# Substitutions in a minibinder designed against a Halieaceae RNA 2',3'-cyclic phosphodiesterase

Target, RNA 2',3'-cyclic phosphodiesterase from Halieaceae (possibly one domain of the protein): MRLFFALELPGNLALKIADWRQRQLPVLGRPVPPANFHITLAFLGEMREPQLEQLCAQTDELLERRTFTSAEIHLDQVGYWPRPGIYWLGPQRWPETLDELAGALSTRGNAVGARRKRGDFRPHLTLFRGCEEAPPAPTAGCSFGLPYRGFSLMESRNGRQGVSYNSIARWNFSSLNGC

Starting design, a 73-residue minibinder: MSDDDDDGFTYPGDVNVEDAYDPSGNAIARASFNEIKGYYRVRLLDKDGRVYEIQAFRTEAEAREFVAIQKER

In silico complex, binder last:
Amino acid sequence: MRLFFALELPGNLALKIADWRQRQLPVLGRPVPPANFHITLAFLGEMREPQLEQLCAQTDELLERRTFTSAEIHLDQVGYWPRPGIYWLGPQRWPETLDELAGALSTRGNAVGARRKRGDFRPHLTLFRGCEEAPPAPTAGCSFGLPYRGFSLMESRNGRQGVSYNSIARWNFSSLNGC
Amino acid sequence: MSDDDDDGFTYPGDVNVEDAYDPSGNAIARASFNEIKGYYRVRLLDKDGRVYEIQAFRTEAEAREFVAIQKER
């Protein structure tokens, strides 16, 4: 099973982003379907069922030992990464606790055999893949509020019509701010 | 290299707006305006001088603010 941790988007938000993309950006690559929009927190790679079971147990323990807070990020910048050839939408600024969550989830993945991922955590939503040129400035700016109260373990599956993602487990943070 | 853009990210009509450097003197960001295309870009550079990220902006103020953020990092 090819796995990763992510923030999922509400369906209505995903559709608003896709509509904005169609109106405000040129098509320079393959558009990511709105059903596939997400923000990756930690890539885990290929795992077997025993590793998955251990990962879920360790993730349960993480949330028992540490408090993570519900928050909101604003997806308000568009950028291009030449090496992977992707255009993305992301926050200019985000809570430090999101960095801490991503780091903690990556550490749990490594403990069950996931390969270490290099580089800093950079939250982003992929808009286009296979892009060979940097995009022009969007015709109009954007800011999409993405509230999150937890995170999901996602499975990636390749098919003839591209990749699909399924949530196989979800965790919610504590609802009490003073806990 | 005699290409129009030796890193693939410089175009005819580019005018420099601002460069930023880390404390060791390495370039970390280059902001430019393109007089032909009519928008600003900021190119982010890694320690090897390779461009790893590009953002485009409609205004100089947005571009300069983005450069300033990179200096804080």
């Amino acid at each position: 099973m090819r796995l990763f941790f992510a923030l999922e988007l509400p369906g209505n938000l995903a559709l608003k982003i896709a509509d904005w993309r169609q109106r405000q950006l040129p098509v320079l690559g393959r558009p990511v379907p709105p059903a596939n929009f997400h923000i990756t927190l930690a890539f885990l790679g290929e795992m077997r069922e025993p590793q998955l079971e251990q990962l879920c147990a360790q993730t349960d323990e993480l949330l028992e030992r540490r408090t993570f807070t519900s928050a909101e990020i604003h997806l308000d910048q568009v950028g291009y990464w030449p090496r992977p050839g992707i255009y993305w939408l992301g926050p200019q600024r985000w809570p430090e606790t999101l960095d801490e969550l991503a780091g903690a989830l990556s550490t749990r993945g490594n403990a069950v055999g996931a390969r270490r991922k290099r580089g800093d955590f950079r939250p982003h939503l992929t808009l286009f893949r296979g892009c060979e040129e940097a995009p022009p400035a969007p015709t109009a700016g954007c800011s999409f509020g993405l509230p999150y109260r937890g995170f999901s373990l996602m499975e990636s599956r390749n098919g003839r019509q591209g990749v699909s993602y399924n949530s196989i487990a979800r965790w919610n943070f504590s609802s009490l701010n003073g806990c | 290299m005699s290409d129009d853009d030796d890193d693939g990210f410089t175009y005819p009509g580019d005018v420099n707006v601002e460069d930023a450097y880390d404390p060791s003197g390495n370039a970390i960001a280059r902001a430019s305006f393109n007089e032909i295309k009519g928008y600003y870009r900021v190119r982010l550079l890694d320690k090897d001088g390779r461009v790893y990220e590009i953002q485009a902006f409609r205004t100089e103020a947005e571009a300069r603010e983005f450069v300033a953020i990179q200096k804080e990092r």

The site on the target comprised a strand running from Q77 to W81, strand residue W88, and loop residues P82, Q92–W94, R122 and A134–G141. In the starting design, strand 4 of the binder (E53–A56) lay along the target strand, with a backbone hydrogen bond between binder I54 and target Y80. Binder F9, Y39 and helix 1 met the surrounding loops.

All structures and effects on binding were computational predictions, not measurements. Each trial was made on, and compared with, the best design up to that point, termed the parent.

## Trial 1. F9I

F9, in a binder loop, rested against target P82. With F9I, affinity for the target was predicted to decrease, and the substitution was dropped. Isoleucine kept no stable contact, although binder R41 gained hydrogen bonds to the backbone of target A134 and P135. The shorter, branched side chain may have been unable to reach a proline that an aromatic ring could cover.

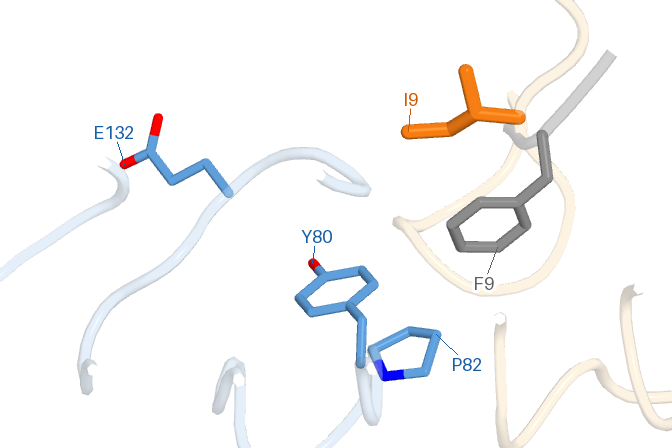
F9I near target Y80, P82 and E132; in all close-ups the old side chain is gray, the new one orange and target residues blue. Only one of the repeated predictions is pictured each time, with dashes for its possible hydrogen bonds; only those that persist from model to model count as bonds in the text.

## Trial 2. A56G

A56, on strand 4, lay against target A137. In this binder, A56G reduced predicted binding and was not kept. Glycine only grazed target A137 and P138, and binder I54 lost its contact with target A134. Removing the methyl group probably left a gap beside this nonpolar loop and made the strand more flexible.

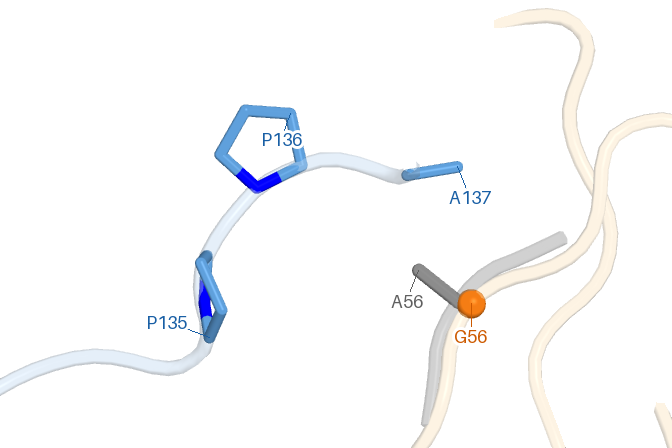
A56G with target P135, P136 and A137.

## Trial 3. R58S

Binder loop residue R58 made only marginal contact with target A137, P138 and T139. With R58S in place, the target was predicted to be engaged far worse than by the parent, which was retained. Serine still brushed A137 and P138, so the contacts did not account for a loss of this size.

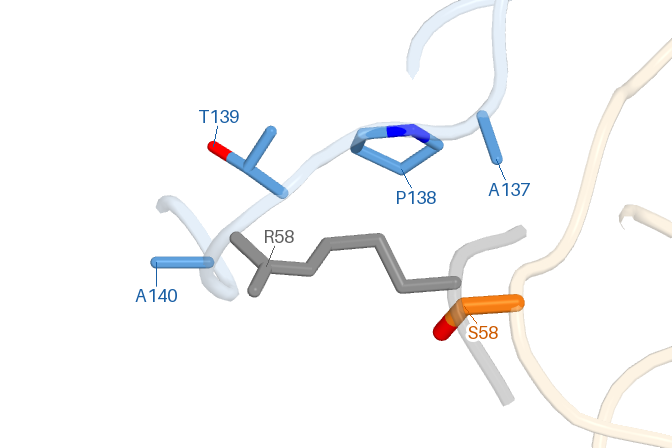
R58S beside target A137, P138, T139 and A140.

## Trial 4. E53D

E53, on strand 4, hydrogen-bonded to target W81, lay against W81 and W88, and formed a salt bridge with R122. The computed consequence of E53D was greatly weakened binding, and it was discarded. The variant could not be placed on the target with confidence. Aspartate keeps the charge but is one methylene shorter, suggesting that reach across the tryptophans mattered.

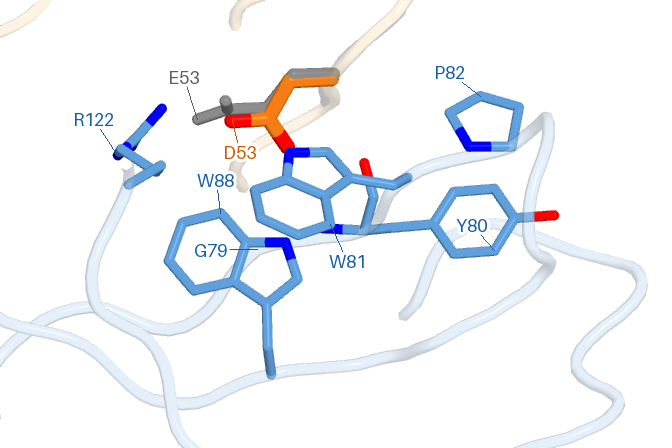
E53D, overlaid on the parent's pose, with target G79–P82, W88 and R122.

## Trial 5. E62Q

E62, in helix 1, had no persistent contact with the target. The E62Q variant's affinity was estimated to be higher than that of the parent, and it became the new parent. Glutamine made no persistent contact either. Removing a negative charge from an acidic binder may have helped indirectly, but the contacts offered no explanation.

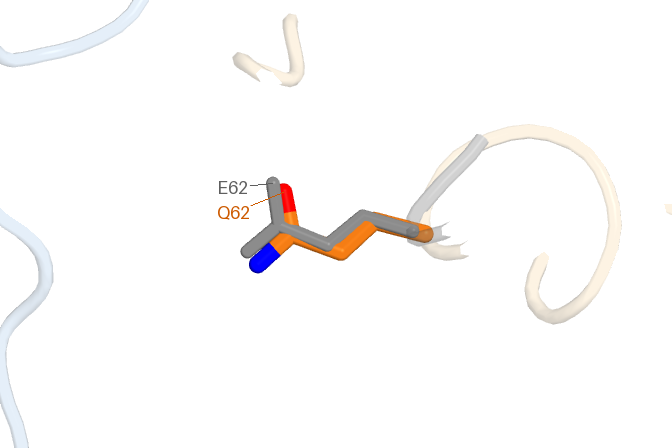
E62Q, with no target residue near enough to be drawn.

## Trial 6. Q55N

In the parent, Q55 on strand 4 touched target V78. With Q55N, affinity was expected to stay about the same, so the parent was unchanged. Asparagine hydrogen-bonded to the V78 backbone. Binder I69 also gained contact with target R93, while binder R73 bonded to the backbone of target Q92 and met W94. These additional contacts brought no clear predicted advantage.

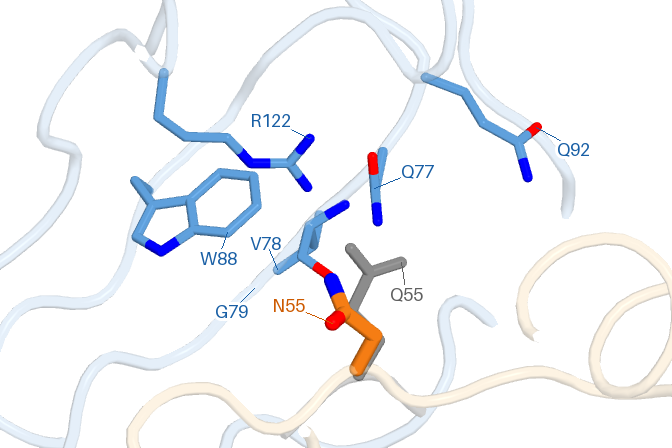
Q55N with target Q77–G79, W88, Q92 and R122.

## Trial 7. E53Q

Binder E53 still bonded to target W81, lay against W81 and W88, and paired its charge with R122. In this parent, E53Q sharply reduced predicted binding and was not adopted. Glutamine preserved the tryptophan contacts, including the hydrogen bond, but could not form the salt bridge. In this background, length alone was apparently insufficient without an interaction with R122.

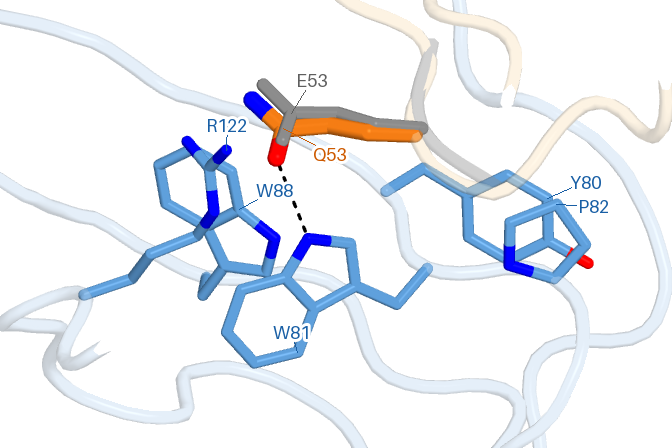
E53Q with target Y80–P82, W88 and R122.

## Trial 8. E53Q/Q55N/A56P

All three positions lay on strand 4, where E53 engaged target W81, W88 and R122, Q55 touched V78, and A56 touched A137. With E53Q/Q55N/A56P in place, the target was predicted to be engaged better than by the parent, and all three were carried forward.

Q53 now hydrogen-bonded to R122 as well as W81 and stayed against both tryptophans. N55 bonded to the V78 backbone, and P56 nestled among V78, P136 and A137. Binder F66 and I69 gained contacts with target Q77 and R93, respectively, while binder R58 lost the hydrogen bonds it had made in the parent to the backbone of target A137 and P138.

Alone, E53Q had been strongly unfavorable and Q55N neutral. Proline may have filled the nonpolar recess and stiffened the strand so that Q53 could reach R122. However, A56P was not tried alone, so the gain could be assigned only to the combination.

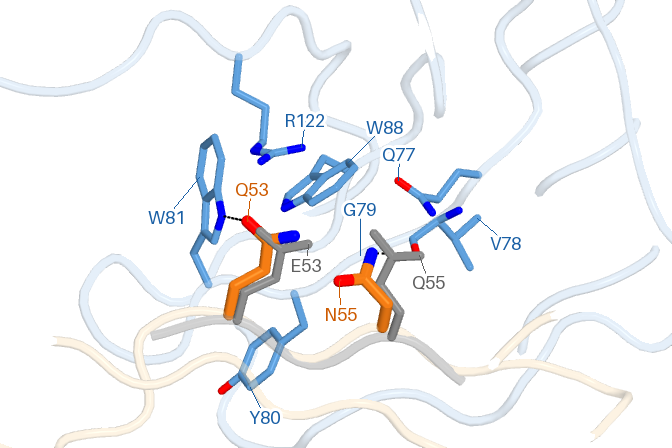
E53Q and Q55N with target Q77–W81, W88 and R122.

## Trial 9. F9I

Binder F9 still rested on target P82 in the new parent. The modelled consequence of F9I was roughly preserved binding, and the parent was kept. Isoleucine again made no stable contact, but binder I54 now touched P82. This compensation, or the remodelled strand 4, might explain why the substitution was tolerated better than in trial 1.

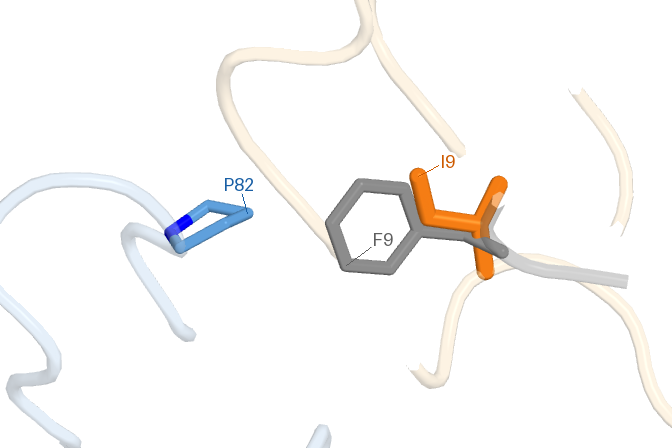
F9I with target P82.

## Trial 10. Q70E

Q70, in helix 1, lay just within reach of target R122. The Q70E variant's affinity was estimated to exceed that of the parent, which it replaced. E70 formed a salt bridge with R122, and binder Q53 settled against the same arginine, although the salt bridge between binder E72 and target R93 was lost. The gain probably came from giving R122 an acidic partner again, now supplied by the helix instead of the strand.

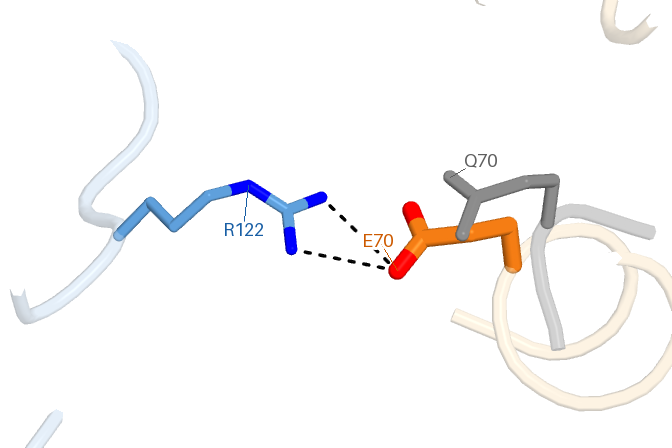
Q70E with target R122.

## Trial 11. L44I/N55S/R73Y

L44, on strand 3, grazed target R122, and N55 bonded to the backbone of target V78. The binder's terminal R73 bonded to the backbone of target Q92 and lay against W94, despite the nearby like charge of R122. With L44I/N55S/R73Y, affinity was predicted to fall steeply, and the set was dropped.

S55 kept the V78 bond and added one to target Q77, but I44 and Y73 made no lasting contact, and binder Q53 no longer lay against R122. Loss of the R73 contacts was a plausible cause, though no substitution was isolated.

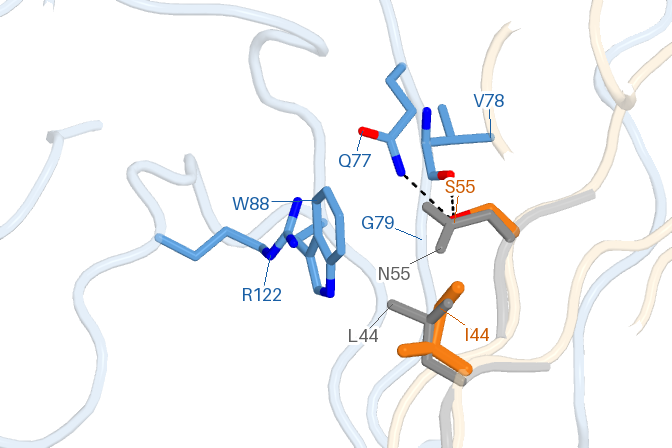
N55S and L44I with target Q77–G79, W88 and R122.

## Trial 12. P56G

Binder P56 sat among target V78, P136 and A137. In this binder, P56G greatly reduced predicted binding and was rejected. No reliable arrangement of the complex was obtained. Glycine removes both the nonpolar ring and its restraint on the backbone, and either loss could have loosened strand 4, consistent with A56G in trial 2.

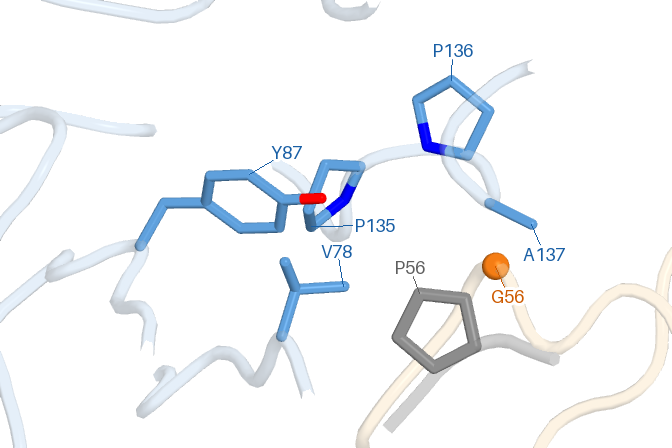
P56G, overlaid on the parent's pose, with target V78, Y87 and P135–A137.

## Trial 13. F9L/Y39N/R73H

Binder F9 touched target P82, Y39 on strand 3 covered target P136 and A137, and R73 engaged target Q92 and W94. With F9L/Y39N/R73H in place, the target was predicted to be bound far less well than by the parent, which was retained.

L9 still reached P82, but N39 lost hold of the target and H73 only skirted R122. The salt bridge from binder E72 to target R93 returned. The contacts lost at positions 39 and 73 were likely contributors, but their effects could not be separated.

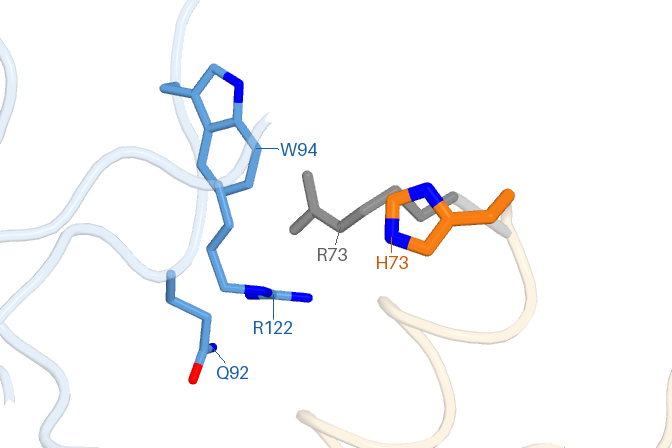
R73H with target Q92, W94 and R122.

## Trial 14. F9L/F66V/I69V

Binder F9 rested on target P82, while in helix 1, F66 lay against target Q77 and Q92, and I69 against Q92 and R93. The computed consequence of F9L/F66V/I69V was much weaker binding, and none was kept.

L9 and V69 retained their partners, but V66 reached only Q92, and the side chain of binder I54 lost contact with target Y80 and A134. Shrinking these hydrophobic residues together may have loosened the fit of both helix and strand, although no single substitution could be blamed.

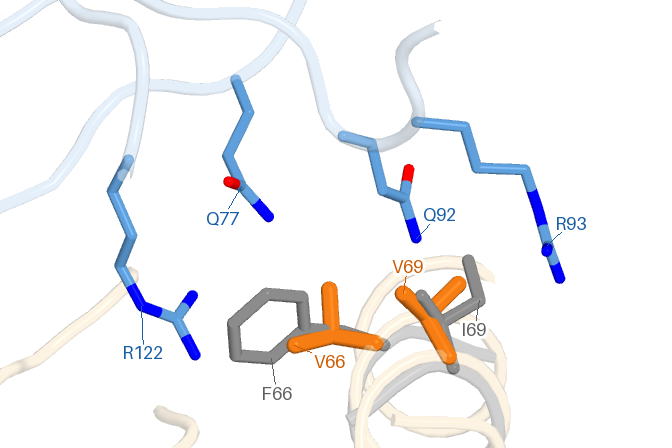
F66V and I69V with target Q77, Q92, R93 and R122.

## Trial 15. I54L

I54, on strand 4, shared a backbone hydrogen bond with target Y80, and its side chain touched Y80 and A134. The I54L variant's affinity was estimated to be close to that of the parent, so I54 remained. Leucine kept both interactions with Y80 and exchanged A134 for P82. The position seemed to accept either aliphatic shape, presumably in part because backbone pairing does not directly involve the side chain.

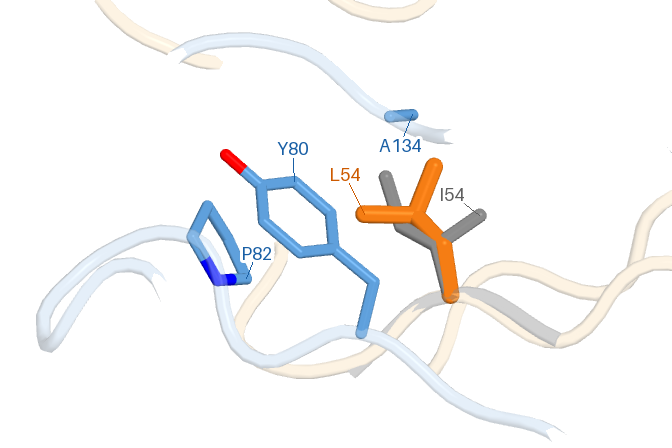
I54L with target Y80, P82 and A134.

## Trial 16. N55V

Binder N55 hydrogen-bonded to the backbone of target V78. With N55V, affinity was expected to decrease, and the substitution was not retained. Valine lost that bond and lay against target Q77 and W88. Binder I54 reached target P82, R58 bonded to the backbone of target T139, and E65 formed a salt bridge with target R93, without offsetting the predicted loss. Since glutamine and asparagine had been comparable earlier, a polar side chain probably suited this strand edge better than a branched nonpolar one.

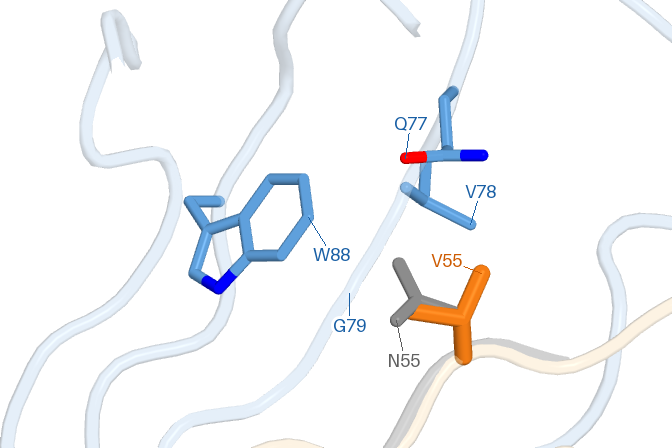
N55V with target Q77–G79 and W88.

## Trial 17. P56N

The ring of binder P56 contacted target V78, P136 and A137. In this binder, P56N reduced predicted binding and was not kept. Asparagine bonded to the backbone of target P135 and touched A137, but no longer reached V78 or P136. Binder R58 regained its bonds to the backbone of target A137 and P138, while binder F66 lost target Q92. Together with the glycine variants, this suggested that compact nonpolar bulk and a restrained backbone were worth more here than extra hydrogen bonds.

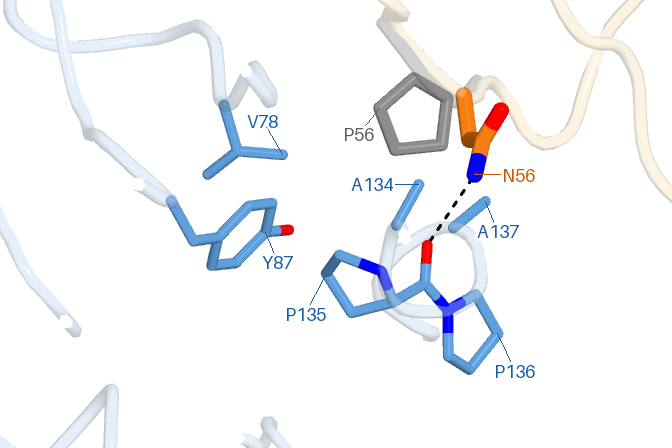
P56N with target V78, Y87 and A134–A137.

## Final design and preferences of the target

The best design came from trial 10 and carried E53Q/Q55N/A56P/E62Q/Q70E. It was predicted to bind far better than the starting design, with a confidently modelled interface.

Final sequence: MSDDDDDGFTYPGDVNVEDAYDPSGNAIARASFNEIKGYYRVRLLDKDGRVYQINPFRTEAQAREFVAIEKER

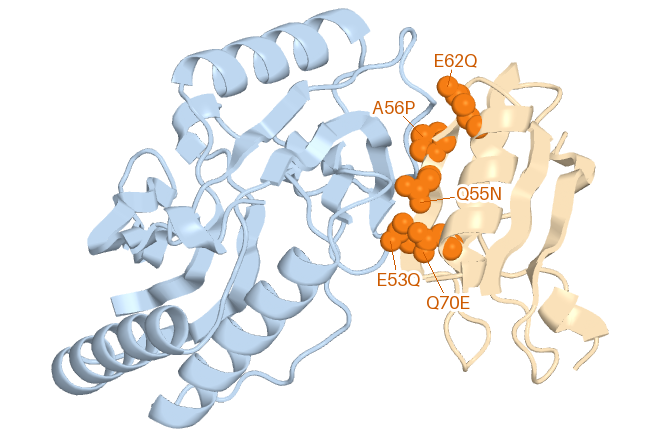
The whole final complex, with the target pale blue, the binder pale orange and side chains differing from the start as orange spheres.

The predictions favored a binder strand paired with target Y80 through position 54, where isoleucine or leucine served. Position 53 called for a side chain long enough to lie against target W81 and W88 and engage R122: glutamate initially, or glutamine when accompanied by N55 and P56. In the latter setting, glutamate at position 70 was a favorable charge partner for R122. Position 55 favored a polar amide beside target V78, and position 56 a compact nonpolar residue, proline in the best design, against V78, P136 and A137.

Around this strand, the predictions supported keeping binder Y39 over target P136 and A137, bulky F66 and I69 against target Q92 and its neighbors, and R73 by target Q92 and W94, although these were changed only in combinations. Q62 was preferred to glutamate for reasons the contacts did not show, and F9 became less important as the design changed.

The predictions argued against aspartate at 53, glutamine at 53 without the accompanying strand changes, valine at 55, glycine or asparagine at 56, and serine at 58.